Side-chain swaps in a minibinder against a DUF2442 domain-containing protein

The target was a DUF2442 domain-containing protein from Bacteroidales.

Target sequence: MNNPKISFENGYIHLTTRDKREGKLPIRLYPRLYNASHEQLQDYYFSPMGIHWPKLDEDLSFEGFFLTENHPKNNSALCKLFFEYPELNLRQVAKSAGLNTTLLQQYVDGHKKPSAERLKQIEEYIHRLGKELSEYCLSAIE

Starting binder sequence: EKEKLKEAAMDYLMRYFKEYIEDDGKSPKELAREMKRSPGFRFFILMKAYRFLKREAEKNGVDLSEDELAEIVEEAYGEVIKELMKQ

The predicted pose of the binder on its target:
């Protein structure tokens, strides 16, 4: 019986399924994987339906590699935000904005659309962070 | 043993969906309809439930195959969806 295989090359996660379908996902759209060390990325296991990284709290389904309508190329504003600003940690943004981390991940992945109120909540936090960063004075803490 | 694991998976899934309902302001029926329209969301939640259940089986010394665990997760998911549609 052939086992599935994954590899991390050229900014993508590559999958070969047991039935030899090949797919890839851009790793930058999965901040928990993108920010992980090589050693952390190797610490996964397969289930019948996907790949699990327990210590990174990330899971990818095999079928998810082949879903085209939710693929992030022209994805939500939230997906673009985390793509353009890899400095933003999704878990920390969710925590600081008062959001469930899994829910924010679903919004970023395009599996669920946030309401206008939810988008406003996230945007208000991002604007506050930007103001705080612009006013931060490193010389004052020496 | 299987039935206890299925109940644990159902409790996990129900708690997970309650967080979405509360955070998103949606009714249980609205959430269930979104899940039918979004296979990516369904796959995502099944992955989380599988990892939870595998950990529970290991903690309790239950020796089930990967396929048996996946079946329990799928059954638990289906029953939770039915419960959400009643509300």
């Amino acid at each position: 019986m052939n086992n599935p295989k994954i590899s991390f090359e050229n900014g993508y996660i590559h999958l070969t399924t047991r039935d030899k379908r090949e797919g890839k996902l851009p790793i930058r759209l999965y901040p928990r994987l993108y920010n992980a060390s090589h050693e952390q990325l190797q610490d996964y296991y397969f289930s019948p339906m996907g790949i699990h990284w327990p210590k990174l709290d990330e899971d990818l389904s095999f079928e998810g590699f082949f879903l085209t309508e939710n693929h992030p190329k022209n994805n939500s504003a939230l997906c673009k935000l985390f793509f353009e600003y890899p400095e933003l940690n999704l878990r920390q943004v969710a925590k600081s904005a008062g959001l469930n981390t899994t829910l924010l991940q679903q919004y970023v992945d395009g599996h669920k659309k946030p309401s206008a109120e939810r988008l406003k909540q996230i945007e208000e936090y991002i604007h506050r962070l930007g103001k705080e960063l612009s006013e931060y004075c490193l010389s004052a803490i020496e | 043993e299987k039935e206890k694991l299925k109940e644990a998976a159902m409790d996990y899934l129900m708690r997970y969906f309650k967080e979405y309902i509360e955070d998103d302001g949606k009714s249980p029926k609205e959430l269930a309809r979104e899940m039918k329209r979004s296979p990516g969301f369904r796959f995502f939640i099944l992955m989380k439930a599988y990892r939870f259940l595998k950990r529970e089986a290991e903690k309790n010394g239950v020796d089930l195959s990967e396929d048996e665990l996946a079946e329990i997760v799928e059954e638990a998911y289906g029953e939770v969806i039915k419960e959400l549609m009643k509300q």

Nothing was tested at the bench: all structures and binding effects are model predictions.

Candidate 1. F43A+Y50F was predicted to bind worse than the starting design, which remained the reference (the best design so far). In the binder's third helix, F43 had packed against target S61, E63 and L67, whereas alanine only grazed S61 and E63. Binder F50 kept the tyrosine's contacts with target S47, P48, M49 and H52. Losing the ring at 43 seemed the likelier cause, although neither swap was tested alone.

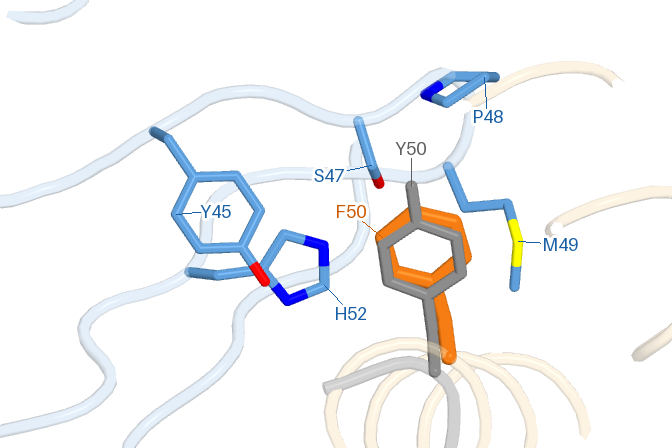
Y50F beside target Y45, S47, P48, M49 and H52, with the old side chain in gray, the new one in orange and target residues in blue. In every panel, a dashed line is a polar contact in that particular model; some don't hold up in repeat predictions, and the text doesn't count them.

Candidate 2. Y50S+D67M was predicted to be severely damaging, and no reliable complex emerged. Serine is too small to cover the target surface from S47 to H52 as binder Y50 had. D67, in the binder's fourth helix, had only brushed target P48. Lost aromatic packing was a plausible cause, but the methionine may have contributed.

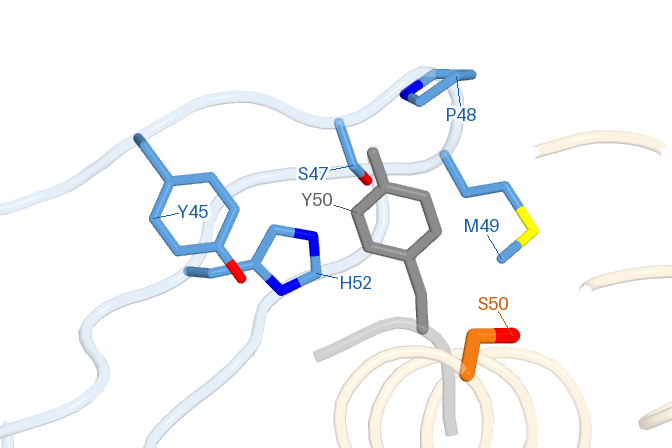
Y50S with target Y45, S47, P48, M49 and H52.

Candidate 3. With Y50F+K54M, the binder was predicted to bind far worse and could not be placed with confidence. The swaps removed the hydroxyl of binder Y50 and the charge of K54, which lay against target Y45 a helical turn away. Y50F had been compatible with a bound pose in candidate 1, casting suspicion on K54M or the combination.

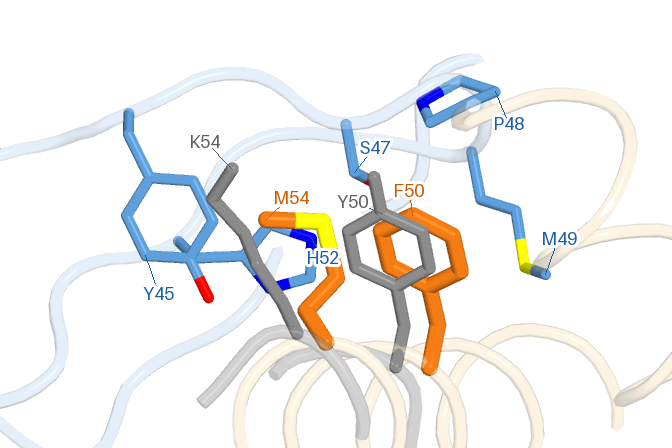
Y50F+K54M with target Y45, S47, P48, M49 and H52.

Candidate 4. M47W was predicted to bind much worse. Binder M47, in the middle of the third helix, had nestled among target M49, G50, H52, D59, L60 and S61. The tryptophan variant yielded no dependable pose, suggesting that this closely surrounded site could accommodate a flexible chain but not a large, rigid ring.

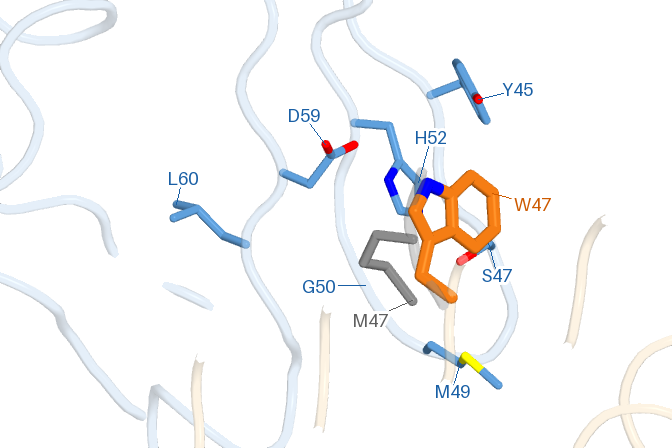
M47W among target Y45, S47, M49, G50, H52, D59 and L60.

Candidate 5. K48H was predicted to be highly damaging and left the binding mode unresolved. Despite lying near the like charge of target R32, binder K48 had formed salt bridges with target D57 and D59 and a hydrogen bond to the D57 backbone. Histidine, shorter and mostly neutral, probably could not serve this acidic patch.

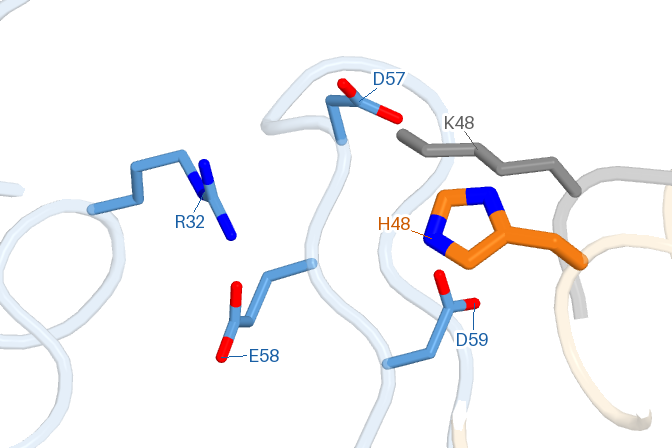
K48H near target R32, D57, E58 and D59.

Candidate 6. K48Y was also predicted to bind far worse, with no credible docked arrangement. Tyrosine has length and a hydrogen-bonding group, but no positive charge to pair with target D57 and D59. Together, the two swaps at binder position 48 suggested that the lysine's charge and flexibility outweighed any repulsion from target R32.

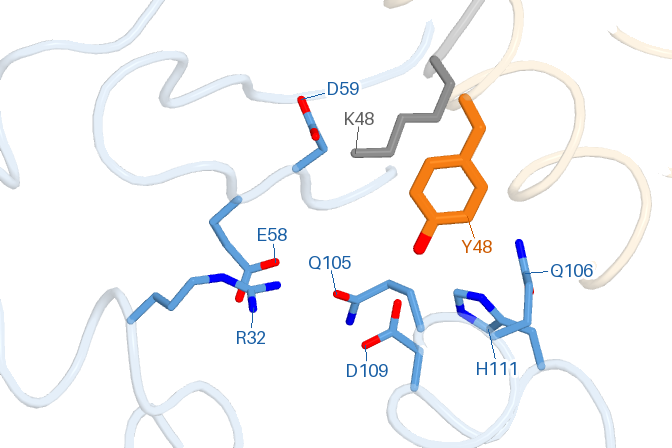
K48Y with target R32, E58, D59, Q105, Q106, D109 and H111.

Candidate 7. For E19N+R51N, the model predicted much worse binding and settled on no convincing pose. E19, in the binder's first helix, had hydrogen-bonded to target N100. R51, in the third, had rested on target P54 and formed salt bridges with D57 and D59. Asparagine lacks arginine's reach and charge, though the effects of the two swaps could not be separated.

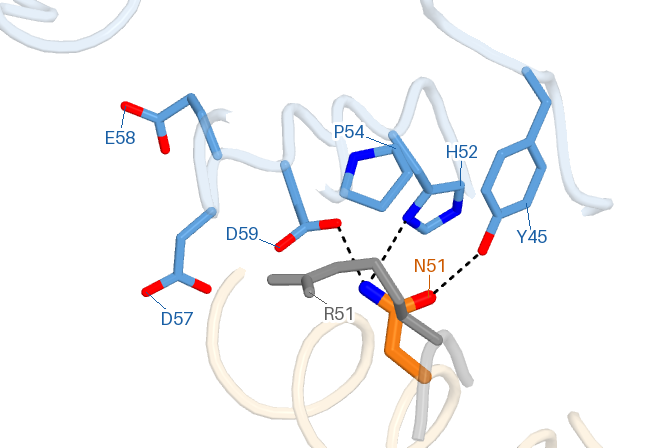
R51N with target Y45, H52, P54, D57, E58 and D59.

Candidate 8. R51H was predicted to be strongly damaging, showing that a change at this binder position alone could cost the complex a well-defined pose. The short imidazole was presumably a poor substitute for a guanidinium group extending to target D57 and D59.

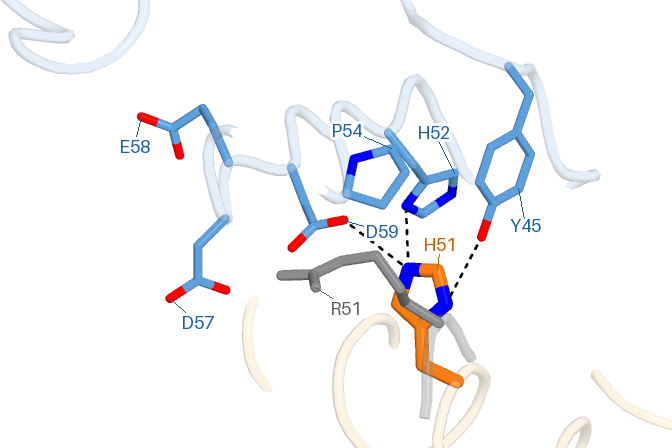
R51H with target Y45, H52, P54, D57, E58 and D59.

Candidate 9. D23Q+P39K was predicted to bind better and became the reference. In the binder's first helix, Q23 packed against target L99 instead of L103 and kept a backbone hydrogen bond with target R118. Binder P39, at the start of the third helix, had skimmed target L67 and E69, and K39 made no consistent contact. Binder L46 and A70 both gained packing against target M49. That closer fit may have helped, but neither swap could be credited individually.

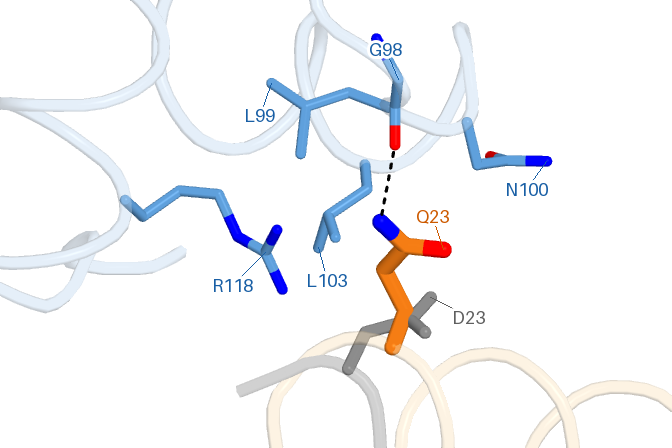
D23Q with target G98, L99, N100, L103 and R118.

Candidate 10. S38Q+R51A was predicted to bind worse than the new reference. Binder A51 gave up the salt bridges to target D57 and D59 and only brushed Y45, H52 and D59. In the loop before the binder's third helix, Q38 lost the serine's faint contact with target H111. The binder shifted, separating its E19 from target N100 and its Y20 from target L103 and K112. Removal of the arginine was the more likely cause, given candidate 8.

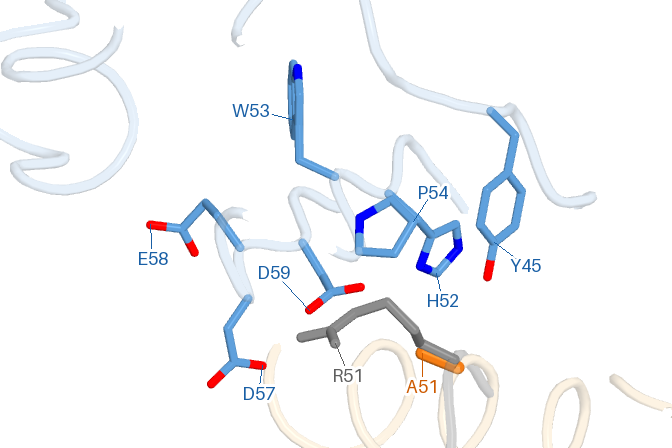
R51A with target Y45, H52, W53, P54, D57, E58 and D59.

Candidate 11. M47A was predicted to be advantageous and was carried forward. Of the methionine's broad contacts, binder A47 kept only that with target S61. Binder R51 gained packing against target H52, while binder F43 lost target S61 and binder K48 lost its hydrogen bond to the target D57 backbone. The contacts alone did not explain the gain. One reading, consistent with M47W, was that a small residue relieved crowding between the helix and the target's strands.

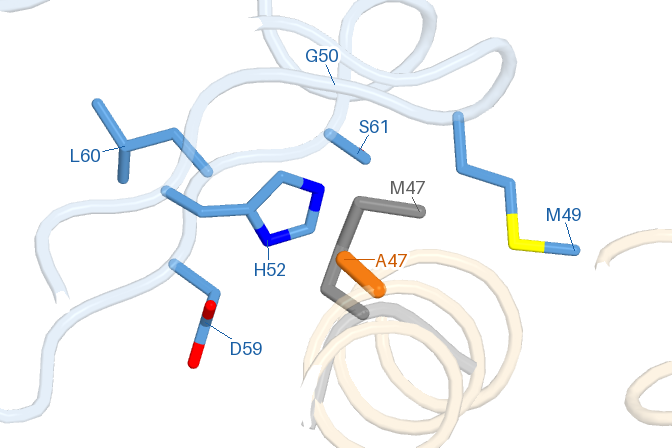
M47A among target M49, G50, H52, D59, L60 and S61.

Candidate 12. Adding A70L gave a design that was predicted to bind better still, and it became the reference. In the binder's fourth helix, A70 had touched target P48 and M49, whereas leucine packed on M49 alone. As the pose shifted, binder F43 regained target S61 and binder A47 met target M49, while binder L46 and Y50 lost contact with that methionine. The larger aliphatic side chain probably made a better hydrophobic partner for this target loop.

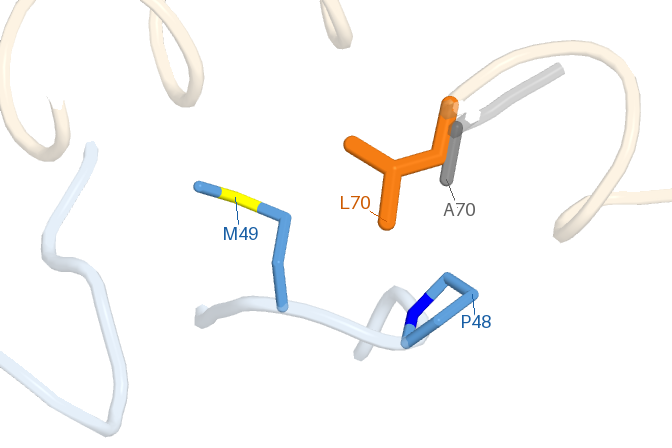
A70L against target P48 and M49.

Candidate 13. A47H was predicted to bind far worse, and no trustworthy complex was obtained. Binder A47 had sat against target M49, where histidine would introduce both bulk and polarity. As with tryptophan, the result suggested too little room for a ring at this position.

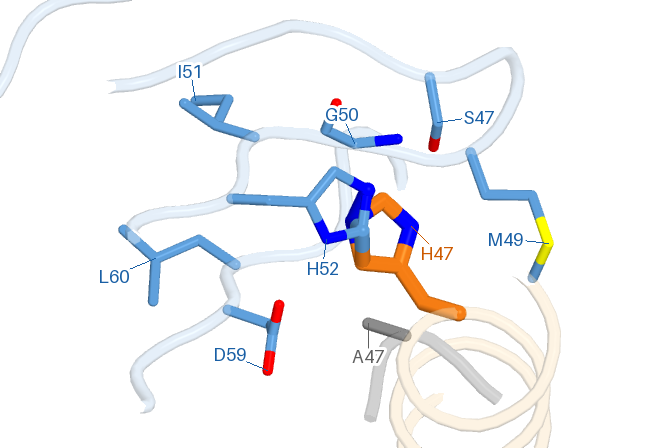
A47H among target S47, M49, G50, I51, H52, D59 and L60.

Candidate 14. E66K was predicted to be very damaging and left the binder's placement uncertain. E66, in the binder's fourth helix, had packed against target P48 with no salt bridge to the target, so its contacts did not account for an effect this large. The charge reversal may have disturbed electrostatics within the binder or across the interface.

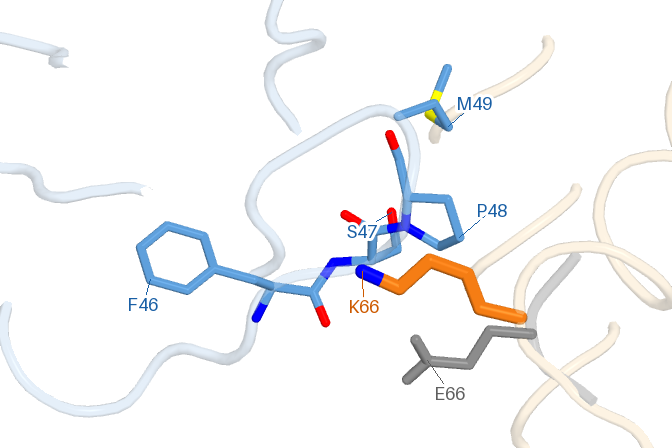
E66K, overlaid on the earlier design's pose, with target F46, S47, P48 and M49.

Candidate 15. R51Y was predicted to bind much worse. Binder Y51 packed against target Y45 and P54 but lost the salt bridges to D57 and D59. The pose moved, carrying binder F43 from target E63 and L67 toward M49, H52 and D59, and parting binder A47 from target M49. Aromatic packing apparently could not replace the arginine's hold on the acidic patch.

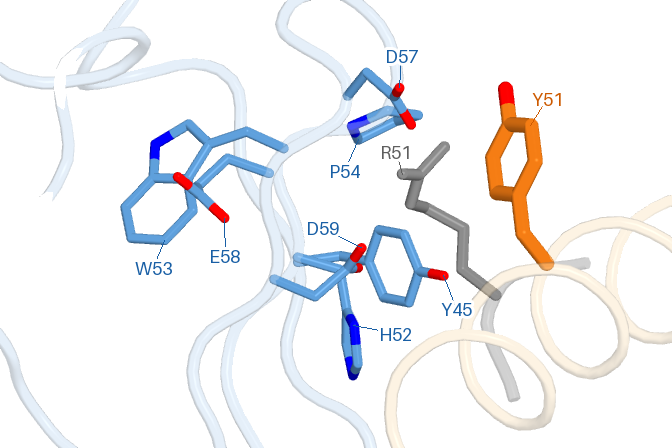
R51Y with target Y45, H52, W53, P54, D57, E58 and D59.

Candidate 16. R51K, though conservative, was predicted to be severely damaging. Binder K51 kept salt bridges to target D57 and D59 but no longer packed against P54 or D57, and binder L46 regained target M49. Positive charge was therefore not sufficient. Arginine's length and flat guanidinium group probably mattered too, although the contact changes were modest for so large a drop.

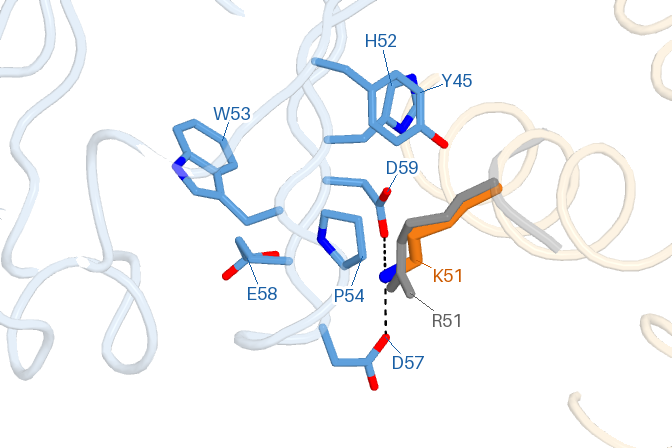
R51K with target Y45, H52, W53, P54, D57, E58 and D59.

The best design was candidate 12, carrying D23Q+P39K+M47A+A70L. It was predicted to bind far better than the starting design, with a confidently modelled interface.

Final binder sequence: EKEKLKEAAMDYLMRYFKEYIEQDGKSPKELAREMKRSKGFRFFILAKAYRFLKREAEKNGVDLSEDELLEIVEEAYGEVIKELMKQ

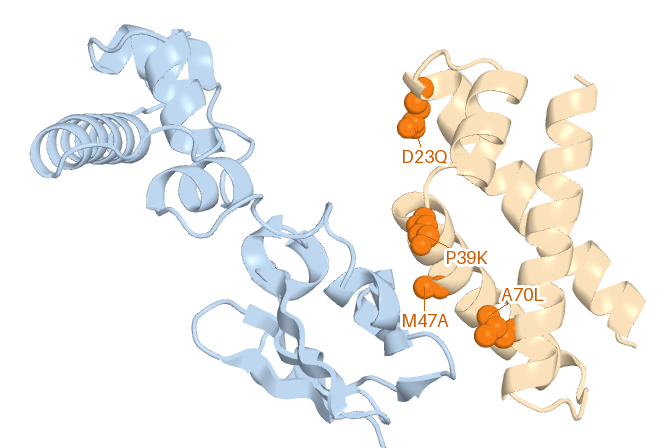
The final complex, with the target in pale blue, the binder in pale orange and side chains that differ from the start as orange spheres.

The predictions favored an interface carried by the binder's third and fourth helices. Its polar anchor was the target's acidic patch, with binder R51 pairing with D57 and D59 while resting on P54, and binder K48 pairing with D59. Every variant that replaced either residue fared worse, even with lysine at 51. Near the target loop containing P48 and M49, the model preferred a small alanine at binder position 47, a hydrophobic leucine at 70 and glutamate over lysine at 66.

The predictions also supported keeping binder F43 against target S61, E63 and L67, binder Y50 against target S47 and P48, and binder K54 against target Y45, although these were only changed in paired swaps. Binder Q23 and K39 were likewise favored only as a pair, with K39 resting on target L67 in the final model. The changes to avoid, on this computed evidence, were rings at binder position 47 or 48, charge reversal at 66 and any loss of the arginine at 51.